# Minibinder variants against MmcQ

The target is the MmcQ protein from Lactobacillaceae.

Target sequence: MVTRQTIFDYIEDNYGVKPEYTFKSYPKYAALKNLQGKWFGLVMNVPREKLGLSGTAEVDVLDVKIDPELGSILREQPAYLAGYHMNKDHWLTILLDQVDDQTALQLLDGSYQLVTKKGSRLS

Starting binder: EPPLTEEEKAEVERIKKRFRRIIRLMMKRFGRSSPLDWLFYMVNLATDFRELKSLWDLIQQELEDEEAN

Predicted starting complex, target first:
Amino acid sequence: MVTRQTIFDYIEDNYGVKPEYTFKSYPKYAALKNLQGKWFGLVMNVPREKLGLSGTAEVDVLDVKIDPELGSILREQPAYLAGYHMNKDHWLTILLDQVDDQTALQLLDGSYQLVTKKGSRLS
Amino acid sequence: EPPLTEEEKAEVERIKKRFRRIIRLMMKRFGRSSPLDWLFYMVNLATDFRELKSLWDLIQQELEDEEAN
């Protein structure tokens, strides 16, 4: 289990950025952007039923950019879903209550690197 | 945060119409219904330029990635 605060502390300490809360209708949605304004993540609080899961409780998820081949492998495990908000092949939804800190932060860092490296493209 | 003028509210609505059109074209071209449904929904809920700017940055980023390959 990893918390959104662990995510936010990590990006501040390692990337020098803070979460952006710009969605008035969803005040808990936090955009994670690098210093160039490119999105490398999105933290959301989403009802389980909207993710195709049983129950109505809201759960924290982290959407990250991912290599499509790695994403397809990870999505075979219950902690990982197709991207919630955009291109499902290039985004992975991580259920934060089902992964440990190290795993979530490694995937987050991979997303940051994919987005930040000039000339890299997700296809 | 001062409230938007009527002219600014009308401009917000014009921008929202453009964004919805772009998202619909992305859905048709790339076949992404569920993730693009969220983006479409967030555009409908947007009420100011700051929200629209944030959504536009994401729309542009994803469109550039899709058009590169």
């Amino acid at each position: 289990m990893v918390t959104r605060q662990t995510i936010f502390d990590y990006i501040e300490d390692n990337y020098g950025v803070k979460p952006e809360y710009t969605f008035k209708s969803y005040p808990k949605y936090a955009a994670l952007k690098n210093l160039q304004g490119k999105w490398f993540g999105l933290v959301m609080n989403v009802p389980r039923e909207k993710l195709g899961l049983s129950g109505t409780a809201e759960v924290d998820v982290l959407d990250v950019k991912i290599d499509p081949e790695l994403g397809s492998i990870l999505r075979e495990q219950p902690a990982y879903l197709a991207g919630y908000h955009m291109n499902k092949d290039h985004w992975l939804t991580i259920l934060l209550d089902q992964v440990d800190d190290q795993t979530a932060l490694q995937l987050l860092d991979g997303s940051y690197q994919l987005v930040t490296k000039k000339g890299s493209r997700l296809s | 945060e001062p409230p938007l003028t009527e002219e600014e509210k009308a401009e917000v609505e014009r921008i929202k119409k453009r964004f919805r059109r772009i998202i619909r074209l992305m859905m048709k071209r790339f076949g992404r219904s569920s993730p693009l449904d969220w983006l479409f929904y967030m555009v409908n809920l947007a009420t100011d330029f700051r929200e629209l700017k944030s959504l536009w940055d994401l729309i542009q980023q994803e469109l550039e990635d899709e058009e590169a390959n």

Every structure and effect described here is a computational prediction, and binding has not been measured.

Round 1. The double mutation L55R/E62I, in binder helix 3, decreases predicted affinity relative to the starting design. Originally, L55 rests against target F23, while E62 forms a salt bridge with target K65 and a hydrogen bond with target W91. The variant cannot be placed reliably on the target. Either the charge at a hydrophobic contact or the missing carboxylate could be responsible.

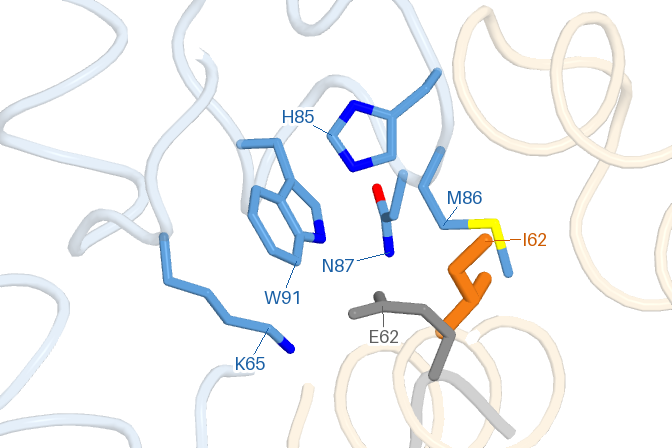
E62I near target K65, N87 and W91, with the variant laid onto the earlier pose, the old side chain gray, the new one orange and target residues blue. Only one of the repeated predictions is pictured each time, with dashes for its possible hydrogen bonds; the text follows the consensus of the predictions, so the two can differ.

Round 2. D57E, in helix 3, has a large positive predicted effect, and this variant becomes the incumbent. The aspartate only grazes target K33 and W39. Glutamate, one methylene longer, lies against both, forming a salt bridge with the lysine and a hydrogen bond with the tryptophan. That reach probably explains the gain, although the binder also shifts: its T47 gains a hydrogen bond to target K24, and its Y41 loses contact with target Y26.

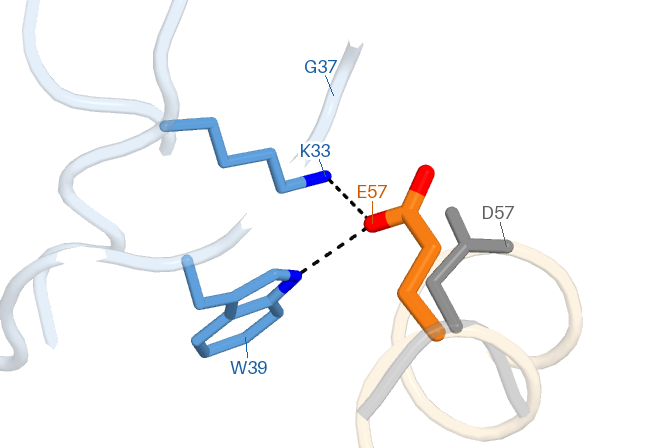
D57E with target K33, G37 and W39.

Round 3. With P35W/Q61V, predicted affinity decreases. In helix 2, tryptophan touches the same target residues as proline, H85 and M86, so its bulk adds no new partner. In helix 3, valine contacts target W39 and W91 but cannot make glutamine's hydrogen bond to the W39 backbone. That loss is a plausible cause, though neither mutation is tested alone.

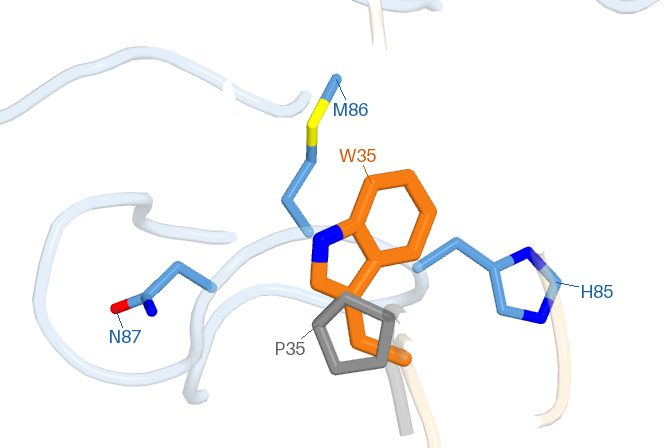
P35W beside target H85, M86 and N87.

Round 4. Q60E, in helix 3, leaves predicted affinity about the same and is not kept. Neither side chain has a lasting contact with the target, so the added charge has no evident partner.

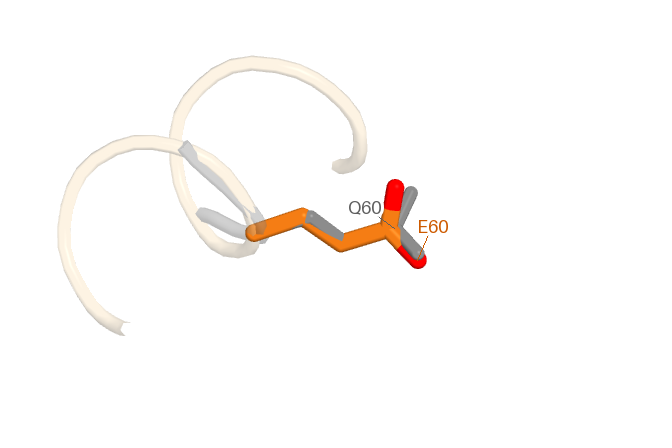
Q60E, with no target residue close enough to draw.

Round 5. The predicted effect of L58K, in helix 3, is strongly negative. The incumbent's leucine sits against target W39 and M86, whereas the lysine variant has no dependable binding pose. Burying a charge against these nonpolar side chains is likely to be costly.

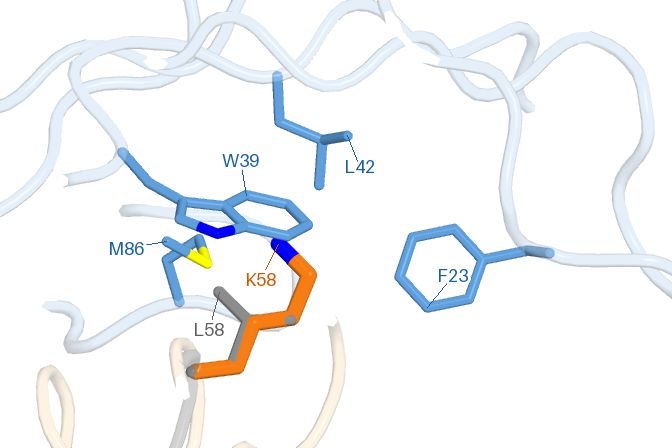
L58K laid onto the earlier pose, with target F23, W39, L42 and M86.

Round 6. Q61Y/N69S sharply decreases predicted affinity. Q61 in helix 3 hydrogen-bonds to the backbone of target W39, and the terminal N69 to target H90; neither replacement holds a steady contact. The binder also moves, and its E62 and E64 lose their polar links to target N87 and K38, respectively. The cost cannot be divided between the two mutations.

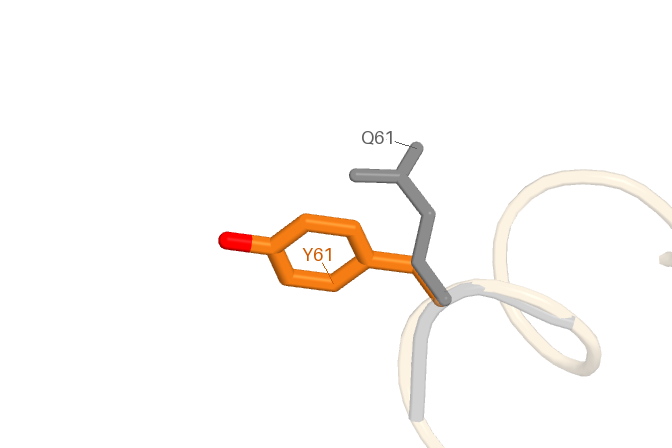
Q61Y, with the old binder laid onto the new pose and no target residue near enough to draw.

Round 7. S54W, in helix 3, has a large negative predicted effect. Serine hydrogen-bonds to target T22 and K33. Tryptophan touches a wider patch, including target F23, A31 and L42, but makes neither bond, and binder E57 no longer rests on target W39. A small polar group seems to suit this site better than a broad aromatic ring.

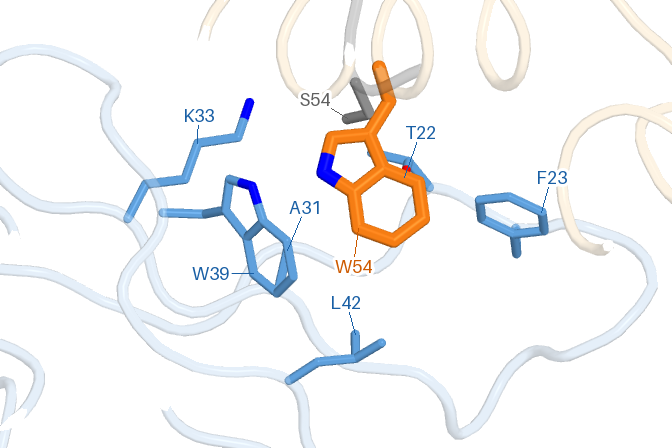
S54W among target T22, F23, A31, K33, W39 and L42.

Round 8. Predicted affinity increases with P35A/E66L, and both mutations join D57E in the incumbent. Alanine in helix 2 keeps proline's contact with target M86 but not with H85, which now hydrogen-bonds to binder W38. Position 66, in helix 3, only brushes target N87 before and after. Binder Q61 and E62 gain contacts with target K38 and N87, respectively, so the benefit may come through neighbors, with neither mutation individually credited.

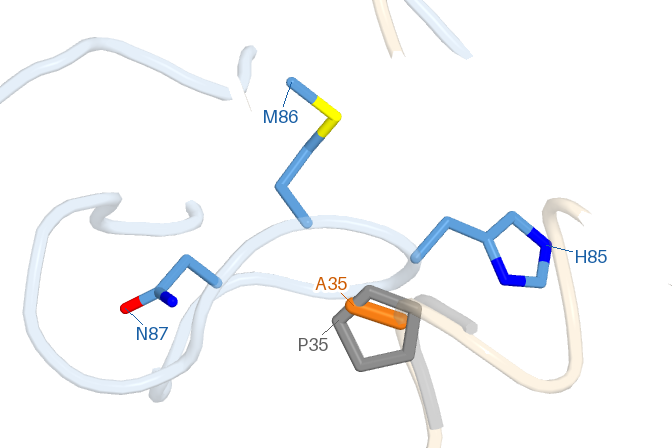
P35A beside target H85, M86 and N87.

Round 9. For Y41K, in helix 2, the predicted effect is neutral, and the incumbent stands. Tyrosine lies against target Y26 in the incumbent, and lysine hydrogen-bonds to it instead, apparently an even trade.

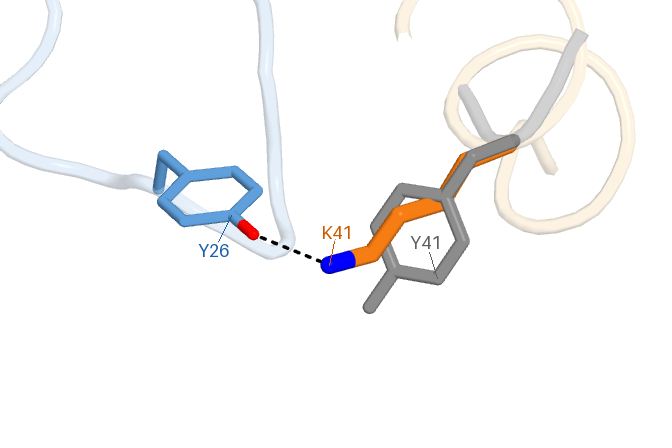
Y41K next to target Y26.

Round 10. Q60E, now made on the updated incumbent, again leaves predicted affinity essentially unchanged and is set aside. This helix 3 position still has no stable partner on the target as either an amide or an acid.

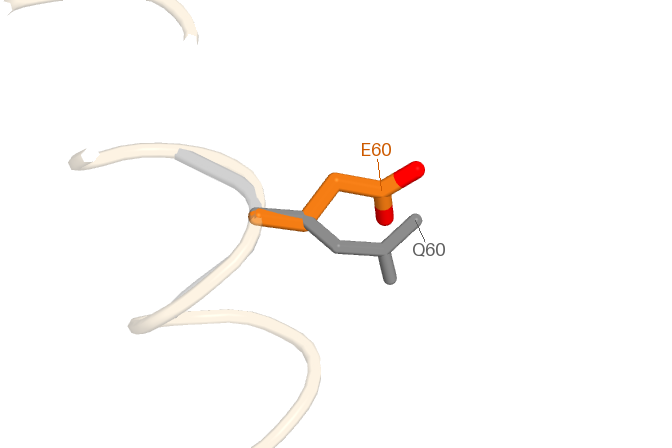
Q60E, with no target residue within drawing distance.

Round 11. E51D, in helix 3, greatly decreases predicted affinity. Glutamate lies along target K24 and hydrogen-bonds to its backbone. The shorter aspartate keeps that bond and adds bonds to target S25, but the binder shifts: its A35 leaves target M86, and its W38 exchanges target F23 and Y29 for L42. The new local bonds appear not to compensate for the disturbed packing.

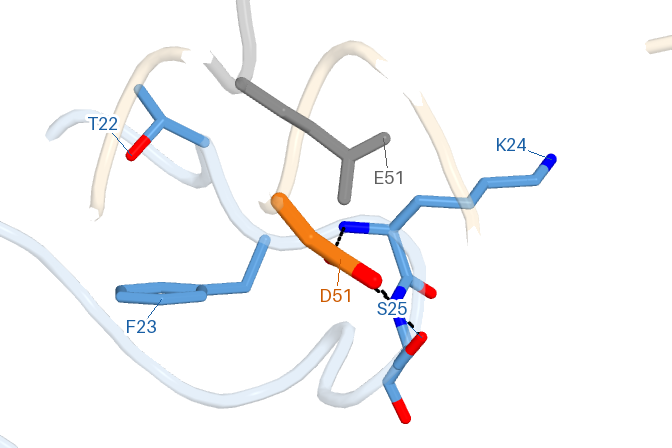
E51D with target T22, F23, K24 and S25.

Round 12. D65V, in helix 3, makes no appreciable difference to predicted affinity and is not retained. Aspartate forms a salt bridge with target K65 and hydrogen bonds with target H90 and W91, while valine merely touches H90. The contacts do not explain why these losses are tolerated.

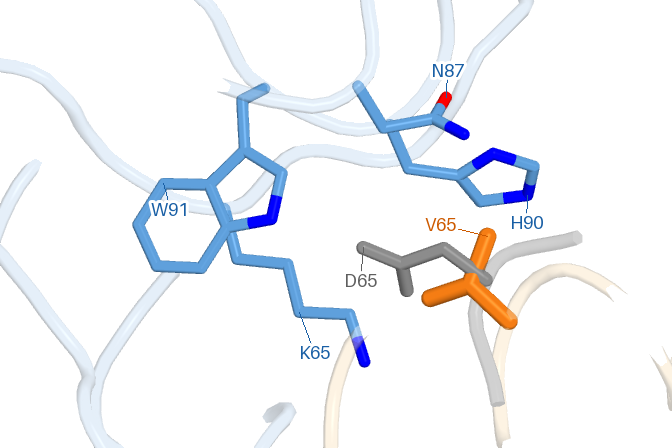
D65V near target K65, N87, H90 and W91.

Round 13. L39K, in helix 2, has a positive predicted effect and is carried forward. Leucine has no consistent target contact, whereas lysine's long side chain donates a hydrogen bond to the backbone of target H85. Binder Y41 also gains a hydrogen bond to target Y26, and binder E62 one to the backbone of target N87. A firmer hold on these target loops probably accounts for the gain.

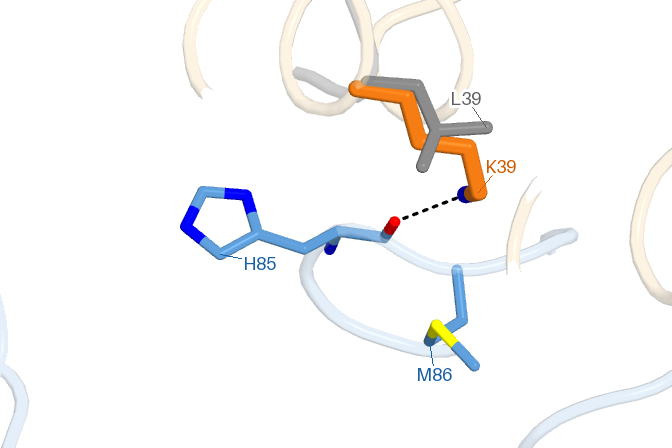
L39K beside target H85 and M86.

Round 14. With E62H, in helix 3, predicted affinity decreases steeply. The incumbent's glutamate hydrogen-bonds to both the side chain and the backbone of target N87. Histidine touches target M86 and N87 without either bond, which may be the main cost. Further away, binder S54 loses its hydrogen bond to target K33, and binder W38 parts from target F23.

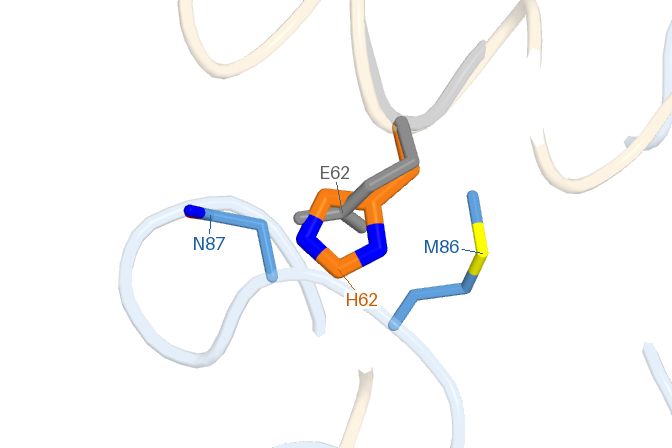
E62H with target M86 and N87.

Round 15. The predicted effect of E62S is negative. Serine can form hydrogen bonds but seems too short to reach target N87, and it finds no other steady partner. Binder W38 again loses target F23, and binder Q61 no longer touches target K38.

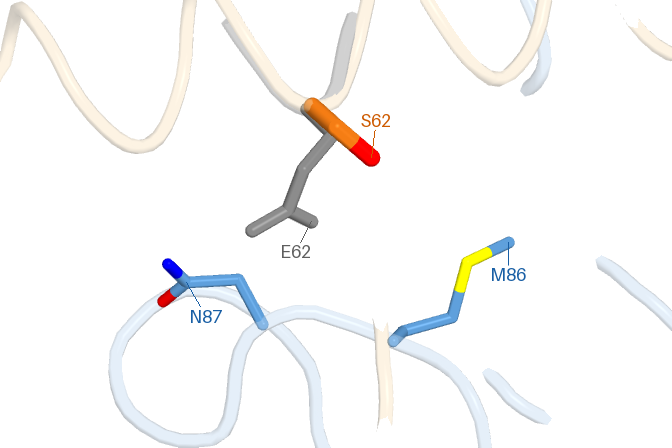
E62S with target M86 and N87.

Round 16. E51D, repeated with L39K present, again brings a large decrease in predicted affinity. This time aspartate only skims target T22, F23 and K24, and the hydrogen bond to the K24 backbone is gone. Together with round 11, this suggests that glutamate's length lets it reach that backbone without displacing the rest of the binder.

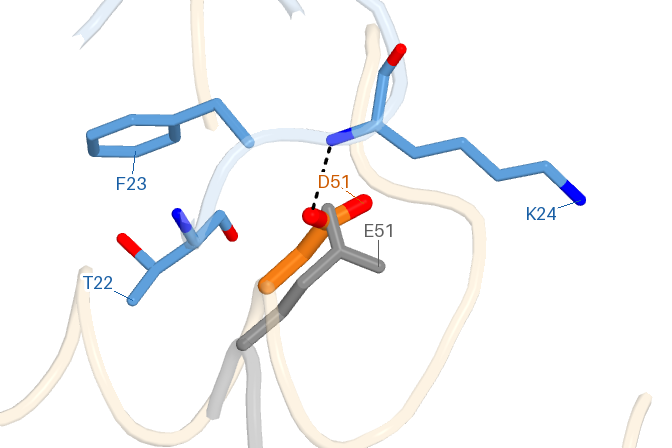
E51D near target T22, F23 and K24.

Round 17. L58G/E64P, both in helix 3, has a strongly negative predicted effect. The mutations remove the leucine lying against target W39 and M86 and the glutamate paired with target K38, and no reliable pose emerges. Glycine and proline also tend to destabilize helices, so lost contacts and weakened structure are both possible causes.

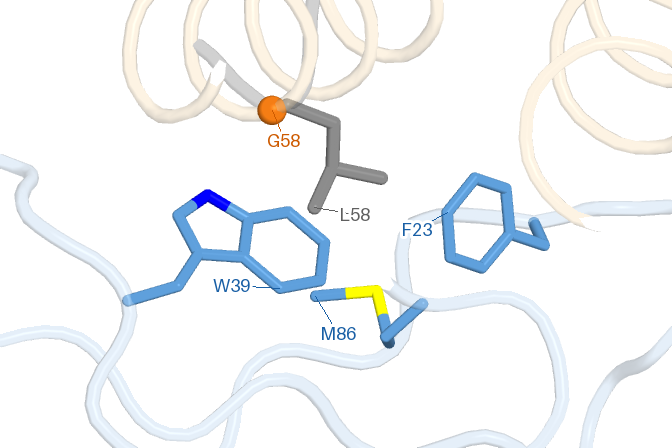
L58G laid onto the earlier pose, with target F23, W39 and M86.

The best design of the series is the round 13 variant, P35A/L39K/D57E/E66L. Its predicted affinity is far above that of the starting binder, and its interface is modelled with confidence.

Final binder: EPPLTEEEKAEVERIKKRFRRIIRLMMKRFGRSSALDWKFYMVNLATDFRELKSLWELIQQELEDLEAN

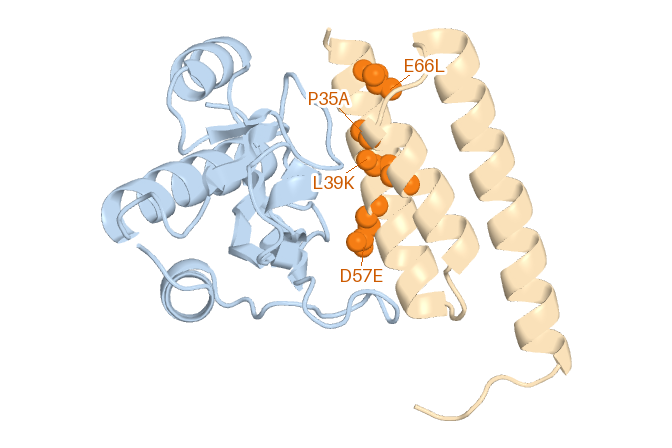
The final complex, with the target pale blue, the binder pale orange and side chains that differ from the start as orange spheres.

The predictions favor a binder with a hydrophobic center flanked by polar side chains of suitable length. At the center, binder W38, M42 and L55 meet target F23, and binder L58 meets target W39 and M86. Only L58 is mutated alone, and that result argues for keeping it nonpolar.

Along helix 3, the favored residues are glutamate at 51 for the target K24 backbone, a small serine at 54 for target T22 and K33, glutamate at 57 for target K33 and W39, and glutamate at 62 for target N87. In helix 2, lysine at 39 suits the target H85 backbone. Support for binder A35, Q61, E64 and L66 is less direct, since it comes from paired mutations, while positions 41, 60 and 65 tolerate the replacements tried.

The predictions weigh against shortening the glutamates at 51, 57 or 62, placing histidine at 62, adding bulk at 54 or charging position 58. Helix-breaking residues in helix 3 are probably also best avoided.